# A nanobody against an RCK C-terminal domain

The target is an RCK C-terminal domain-containing protein from a Clostridiales bacterium.

Target sequence: MKNNKKAEEESESSGKIIIEVPVCADSQIDNKMLKDIKLPENCLVVSIKRGNKEIIPRGNVLIKSGDILILLVNEKEEALMKERLLNMTGKPII

Starting nanobody, numbered sequentially rather than by an antibody scheme: QVKLQQSGGGLVQPGGSLRLSCAASESLSNIDAMGWYRQAPGNQRELVATITSSGSTKYADSVKGRFTISRDNAKNTVYLQMNNLEPGDTAVYYCNLLVMVPGGDADRYWGQGTQVTVSS

The two are predicted to dock like this:
């Protein structure tokens, strides 16, 4: 029988949360434009913190090491999204 | 299409307080994130504060401890409480609502802007 918890699912928050992910040097996305990066589905860059500035993410913004990506993700997917994003933005472990 | 109506700006002395409001024409229940941005003359628009559908918040470093973002879903309104205002807070403030769509993209809705001026 299909799950009859539709009302429970509607009352369950499909809420979004913010995570912050730093961009490391020589990462997969270092020196690439935002429009050229293939981010995981169901995440969105809301802002880019560069030093003391908050940059509105536009497709032609060049991502640089030292940036902190401010992303909106599903709360239920937080751990998986952090892992995937860190693989894209972090240095490989030697 | 969501329409946004802002209010609450104006002239205030340093150290004063203002509360900005942004009323949406439709329910906030489907909105993934709500935020406030500001733009001073000669500068690019910058994020000031955002609140997500789960209640998670983010503030620019320059406003932490002084500004508070909140929402009232019953009134379809998002607020920015601004305390201990400084001349550097002078800007046009824009509210923004964001709805994520499939494929990692979003529909973004902007308010008309409201002037905040902090001057003695």
């Amino acid at each position: 029988m299909k799950n009859n918890k539709k009302a429970e699912e509607e009352s369950e928050s499909s809420g979004k949360i913010i995570i912050e992910v730093p961009v490391c040097a020589d990462s997969q996305i270092d020196n690439k434009m935002l429009k050229d990066i293939k981010l995981p589905e169901n995440c969105l860059v809301v802002s880019i913190k560069r030093g003391n500035k908050e940059i509105i993410p536009r497709g032609n913004v060049l991502i640089k090491s030292g940036d902190i990506l401010i992303l909106l993700v599903n709360e239920k997917e937080e751990a998986l999204m952090k892992e995937r994003l860190l693989n894209m933005t972090g240095k490989p472990i030697i | 299409q969501v329409k946004l109506q802002q209010s609450g700006g104006g002239l205030v002395q340093p150290g004063g307080s203002l509360r900005l409001s942004c009323a949406a024409s439709e329910s906030l229940s489907n909105i993934d994130a709500m935020g406030w941005y500001r733009q001073a003359p000669g500068n690019q628009r910058e994020l000031v504060a955002t609140i997500t559908s789960s209640g998670s918040t983010k503030y620019a470093d320059s406003v932490k401890g002084r500004f508070t973002i909140s929402r009232d879903n019953a009134k379809n309104t998002v607020y920015l409480q601004m305390n201990n205002l400084e001349p550097g807070d002078t800007a046009v403030y824009y509210c923004n609502l964001l709805v994520m769509v499939p494929g990692g993209d979003a529909d973004r809705y902007w308010g008309q802007g409201t002037q905040v001026t902090v001057s003695s």

Every structure and binding effect described here is a computed prediction, not a measurement.

## CDR1 and the base of CDR3

What does Asp32→Leu do in the binder's CDR1, where the aspartate rests against target Lys16 and forms a salt bridge with it? Predicted binding is greatly reduced, and the mutant has no reliable placement on the target. Leucine cannot pair with the lysine's positive charge, which probably explains the loss. The starting sequence remains the working design.

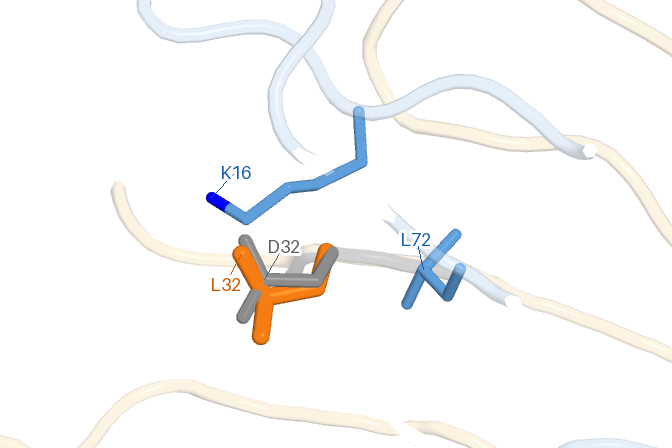
Asp32→Leu overlaid on the earlier pose, with the old side chain gray, the new one orange, and target Lys16 and Leu72 blue. These views use one predicted model apiece and draw its polar contacts as dashes; only those that persist from model to model count as bonds in the text.

How does Leu98→Arg fare in CDR3, where the leucine touches target Leu44? This mutant is expected to be a much weaker binder and is dropped. Its bound position is uncertain, but a long, charged side chain plausibly fits badly against a hydrophobic patch.

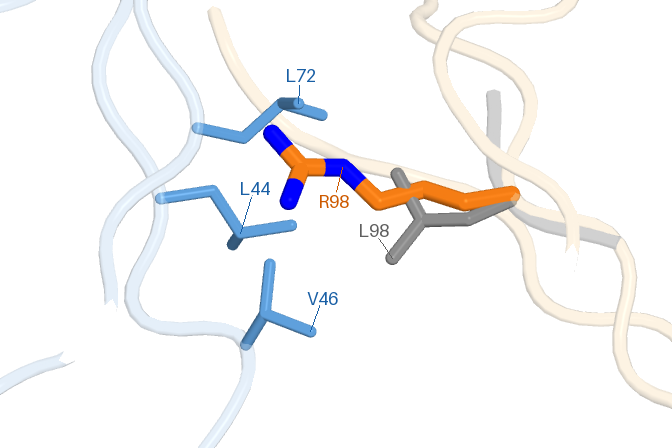
Leu98→Arg overlaid on the earlier pose, with target Leu44, Val46 and Leu72.

And Leu98→Ile, at the same contact with target Leu44? Predicted binding is essentially unchanged, so leucine stays. Isoleucine touches target Leu44 and Val46, while binder Gly104 gains a backbone hydrogen bond with target Glu41. Either hydrophobic isomer seems adequate here.

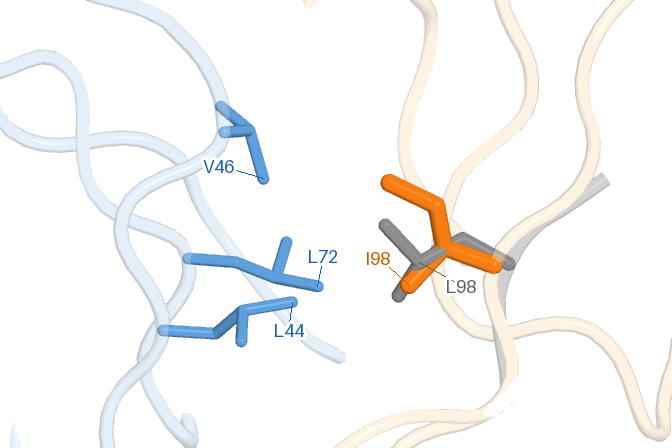
Leu98→Ile with target Leu44, Val46 and Leu72.

What about Asp32→Thr, which gives target Lys16 a neutral, polar neighbor in place of its salt-bridge partner? Predicted affinity is far lower, and no dependable complex emerges. Since neither leucine nor threonine can stand in, the negative charge appears to matter more than polarity alone. Asp32 stays.

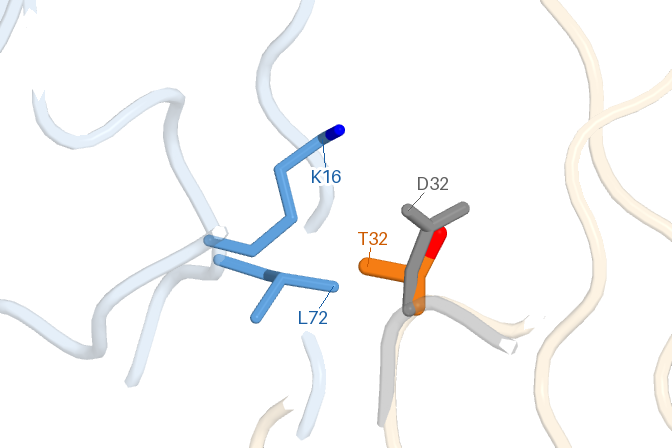
Asp32→Thr overlaid on the earlier pose, with target Lys16 and Leu72.

## The CDR loops and the target's backbone

What happens when Asn30→Gly in CDR1 comes together with Gly104→Asn in CDR3? Asn30 has no lasting contact with the target, and Gly104 only grazes target Cys43 and Leu44. Predicted binding is greatly improved, and both swaps enter the working design. Gly30 also lacks a lasting contact, but Asn104 lies against target Leu39 and hydrogen-bonds to the backbone of Pro40 and Cys43. Its amide may fasten CDR3 to this target loop, though this mutant alone cannot divide the credit between the swaps.

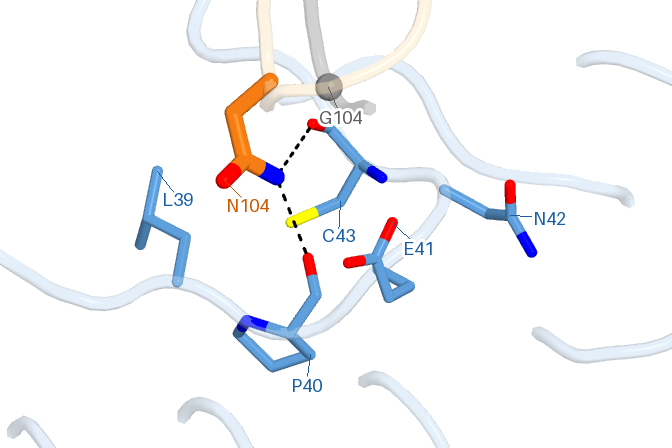
Gly104→Asn with the target loop from Leu39 to Cys43.

What does Thr52→Ala change in CDR2? The threonine hydrogen-bonds to the backbone of target Lys16 and touches Lys16, Ile17, Ile18 and Leu72. Predicted affinity is higher, and the swap is kept. Alanine gives up the hydrogen bond and Leu72 but holds the other contacts, while framework Leu47 now meets target Glu54. A smaller side chain may let CDR2 settle more comfortably along the target strand.

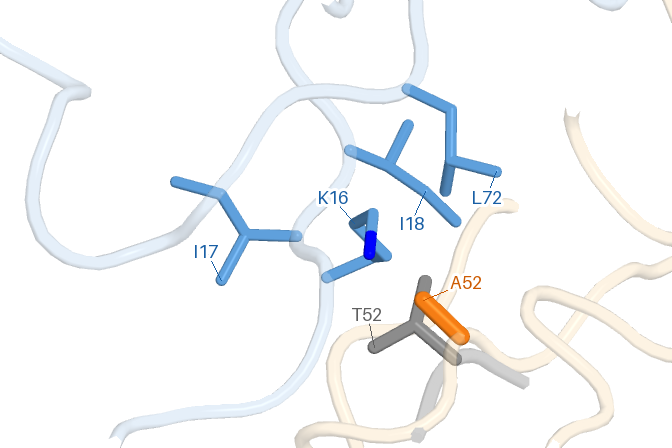
Thr52→Ala with target Lys16, Ile17, Ile18 and Leu72.

How about Ser54→Leu nearby, where serine uses both its backbone and its side chain to hydrogen-bond with the backbone of target Lys16? Predicted binding is about the same, and serine stays. Leucine keeps the bond between backbones and touches target Gly15, Lys16, Ile17 and Glu75. The added packing may roughly offset the lost hydroxyl bond.

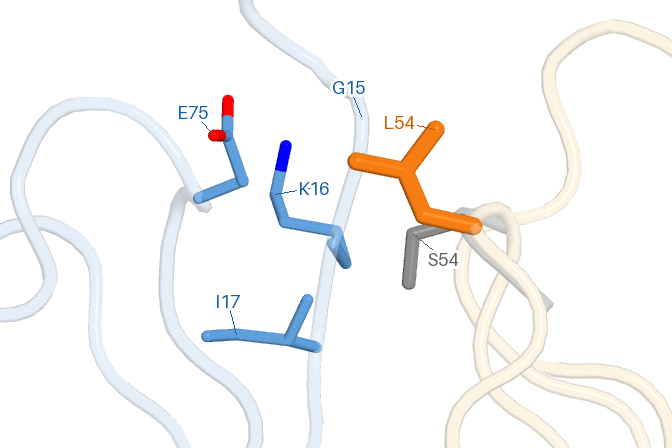
Ser54→Leu with target Gly15, Lys16, Ile17 and Glu75.

## CDR3 and the target loop around Pro40

What if Asn104→Gly restores the original residue, removing the side chain that meets target Leu39, Pro40 and Cys43? Predicted binding is weaker, so Asn104 stays. Glycine again only brushes target Cys43 and Leu44. Because Gly30 is still present, this reversal isolates a contribution from Asn104, probably through its hold on the loop.

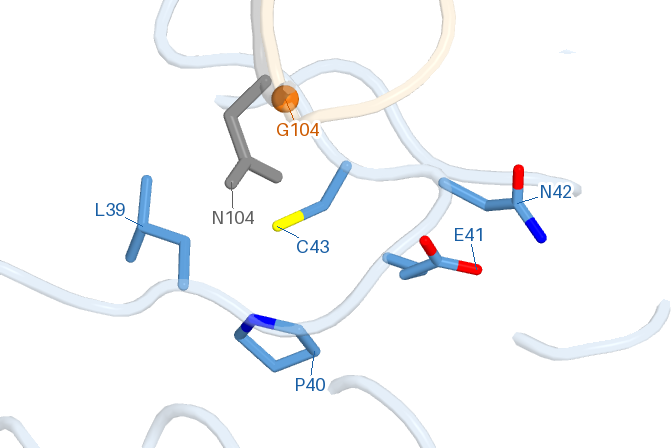
Asn104→Gly with target residues Leu39 to Cys43.

How does Asn104→Thr compare, with a hydroxyl replacing the amide that bonds to that loop? The mutant is far inferior by the score and is set aside. Threonine still touches target Leu39 but loses the bonds to Pro40 and Cys43, while binder Arg108 gains one to the backbone of target Val45. Threonine costs more than glycine, so its branching close to the backbone may also disturb the shape of CDR3.

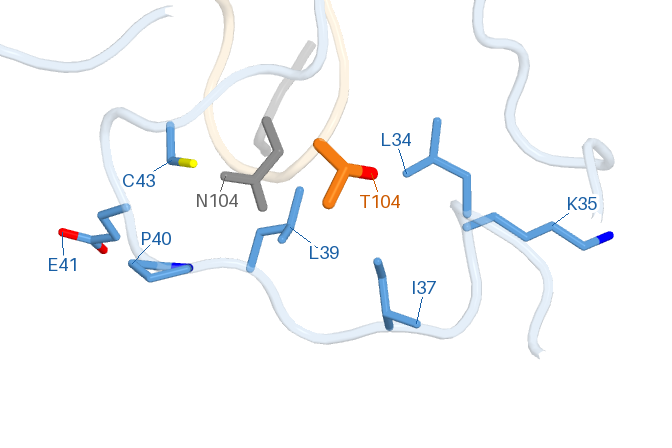
Asn104→Thr with nearby target residues, including Leu39, Pro40 and Cys43.

## In and around the target's hydrophobic face

What follows from Ala33→Glu in CDR1, where alanine sits against target Leu72? Predicted affinity is much lower, and alanine is retained. The mutant cannot be placed with confidence, likely because a larger, charged group is hard to accommodate against this nonpolar surface.

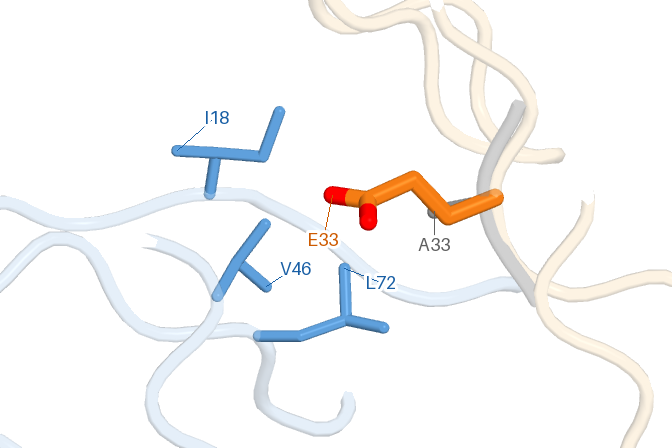
Ala33→Glu overlaid on the earlier pose, with target Ile18, Val46 and Leu72.

What is the effect of Arg108→Leu in CDR3, where arginine skims target Val45, Val46 and Pro57? Predicted binding hardly moves, and Arg108 stays. Leucine makes no persistent contact, suggesting that this position contributes little in the working design.

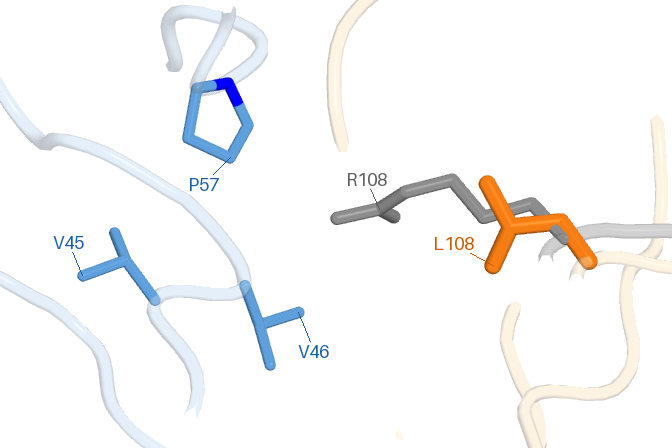
Arg108→Leu with target Val45, Val46 and Pro57.

What do Ser54→Ile and Leu98→Asp do together? Ser54 bonds to the backbone of target Lys16, and Leu98 at this stage touches target Leu44 and Val46. The mutant is expected to be a far weaker binder, so neither swap is kept. No trustworthy complex is found. Placing a charge on the hydrophobic patch is the likelier cause, given the result with Arg98, but Ile54 could share the blame.

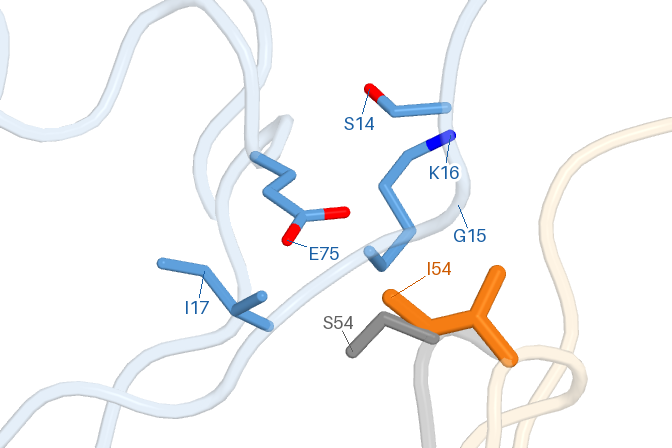
Ser54→Ile overlaid on the earlier pose, with target Ser14 to Ile17 and Glu75.

Back at the neighboring loop, how does Asn104→Val fare in place of the contacts with target Leu39, Pro40 and Cys43? Predicted binding is sharply reduced, and asparagine remains. Valine finds no stable contact, although binder Arg108 again bonds to the backbone of target Val45. Valine is shaped like threonine, which strengthens the suspicion that branching at the beta carbon suits this position poorly.

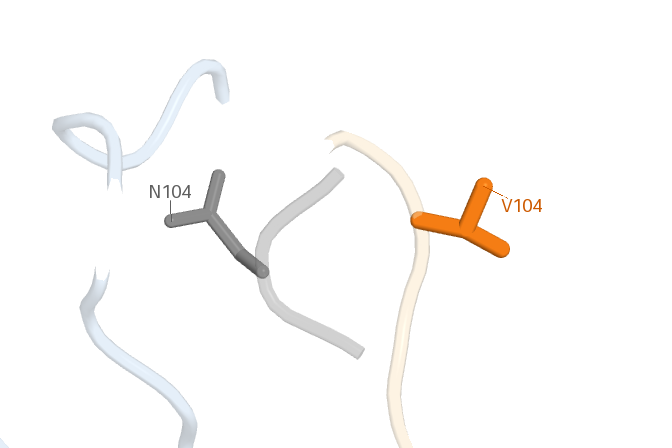
Asn104→Val, with the earlier binder overlaid on the mutant's pose.

## The flanks of CDR2 and CDR3

What comes of Lys58→Tyr in CDR2, where lysine lies against target Ile18 and Ile70 and forms a salt bridge with Glu54? Predicted binding is stronger, and Tyr58 joins the working design. Tyrosine contacts target Ile18, Glu20, Glu54 and Ile70, and hydrogen-bonds to Glu54. Its ring probably covers the isoleucines better while its hydroxyl still gives the glutamate a partner. The gain comes even though binder Leu47 loses touch with Glu54 and binder Lys64 ends up near the similarly charged target Lys49.

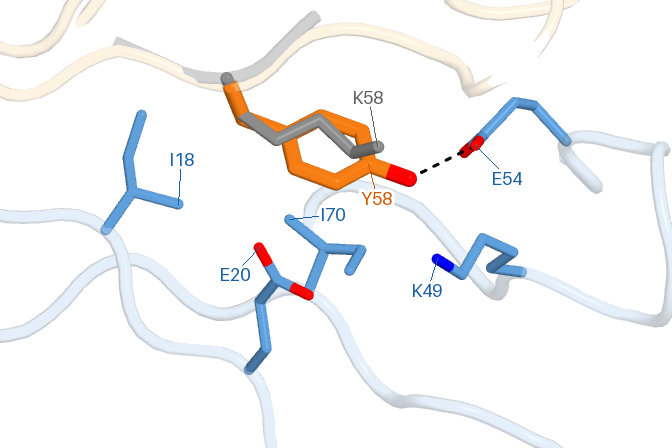
Lys58→Tyr with target Ile18, Glu20, Lys49, Glu54 and Ile70.

In this new setting, what does Leu98→Ile do at the contact with target Leu44? Once again predicted affinity is much the same, and leucine stays. Isoleucine keeps that contact, and the backbone of binder Gly103 gains hydrogen bonds to target Glu41 and Asn42. These bring no evident benefit, and the two side chains appear interchangeable.

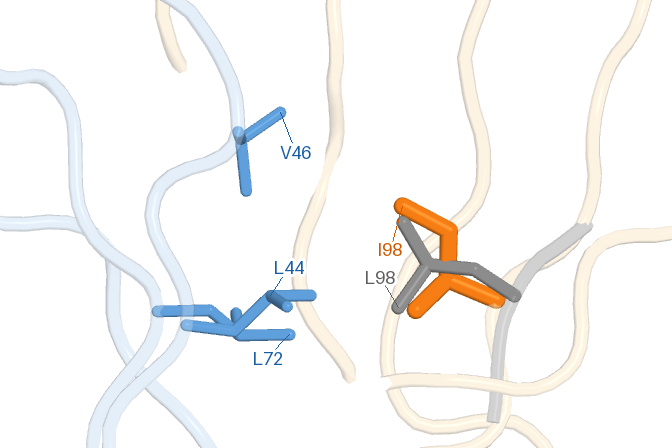
Leu98→Ile beside target Leu44, Val46 and Leu72.

What if Asn104→Trp puts a large aromatic ring where the amide engages target Leu39, Pro40 and Cys43? Predicted binding is roughly unchanged, so the working design keeps asparagine. Tryptophan instead reaches target Leu34, Lys35, Arg58 and Gly59. Binder Leu98 also regains target Val46, and binder Arg108 bonds to that valine's backbone. This alternative set of contacts seems to make up for the lost hydrogen bonds.

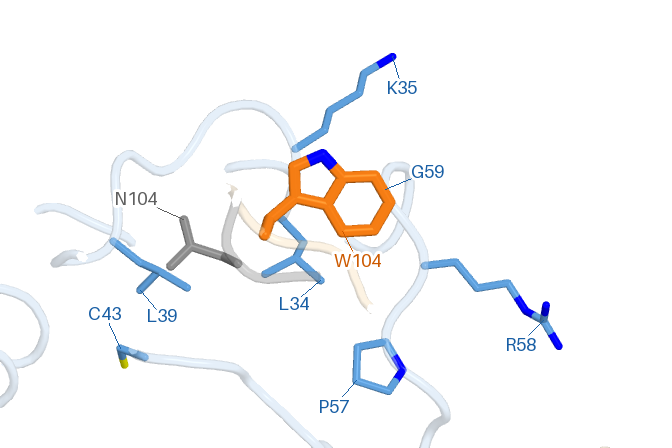
Asn104→Trp with nearby target residues, including Leu34, Lys35, Leu39, Arg58 and Gly59.

## The whole interface

Which design comes out best? It carries Asn30→Gly, Thr52→Ala, Lys58→Tyr and Gly104→Asn. Its predicted binding is far stronger than that of the starting nanobody, and its interface is modelled with confidence.

Final sequence: QVKLQQSGGGLVQPGGSLRLSCAASESLSGIDAMGWYRQAPGNQRELVATIASSGSTYYADSVKGRFTISRDNAKNTVYLQMNNLEPGDTAVYYCNLLVMVPGNDADRYWGQGTQVTVSS

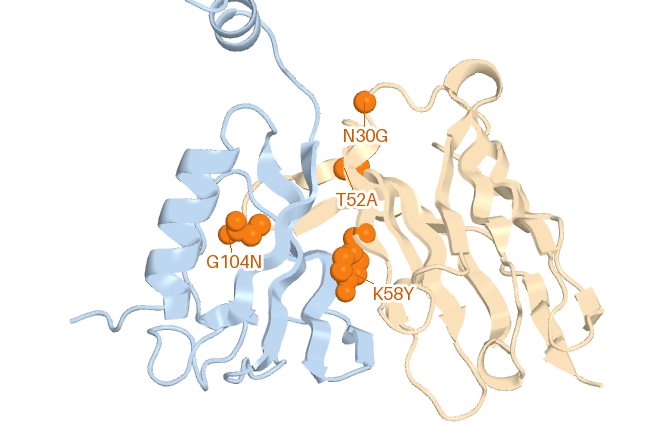
The final complex, with the target pale blue, the binder pale orange and the side chains that differ from the start as orange spheres.

What does this target want from a binder? The predictions favor nonpolar side chains over its hydrophobic strands: alanine at binder position 33 against target Leu72, and leucine or isoleucine at 98 against Leu44. Binder Met100 covers the same face, while framework Tyr37 meets target Ile56 and Asp61 pairs with target Lys49, though no swap tests these three.

Around that face, they favor aspartate at 32 for target Lys16, a small alanine at 52 beside the Lys16 to Ile18 strand, and tyrosine at 58 to combine packing with a hydrogen bond. Position 104 does well with asparagine bonding to the target's loop backbone, and about as well with tryptophan reaching a neighboring surface. Positions 54 and 108 tolerate leucine, and the separate effect of Gly30 is unknown.

The predictions argue against removing the negative charge at 32, putting charged side chains at 33 or 98, and using beta-branched threonine or valine at 104.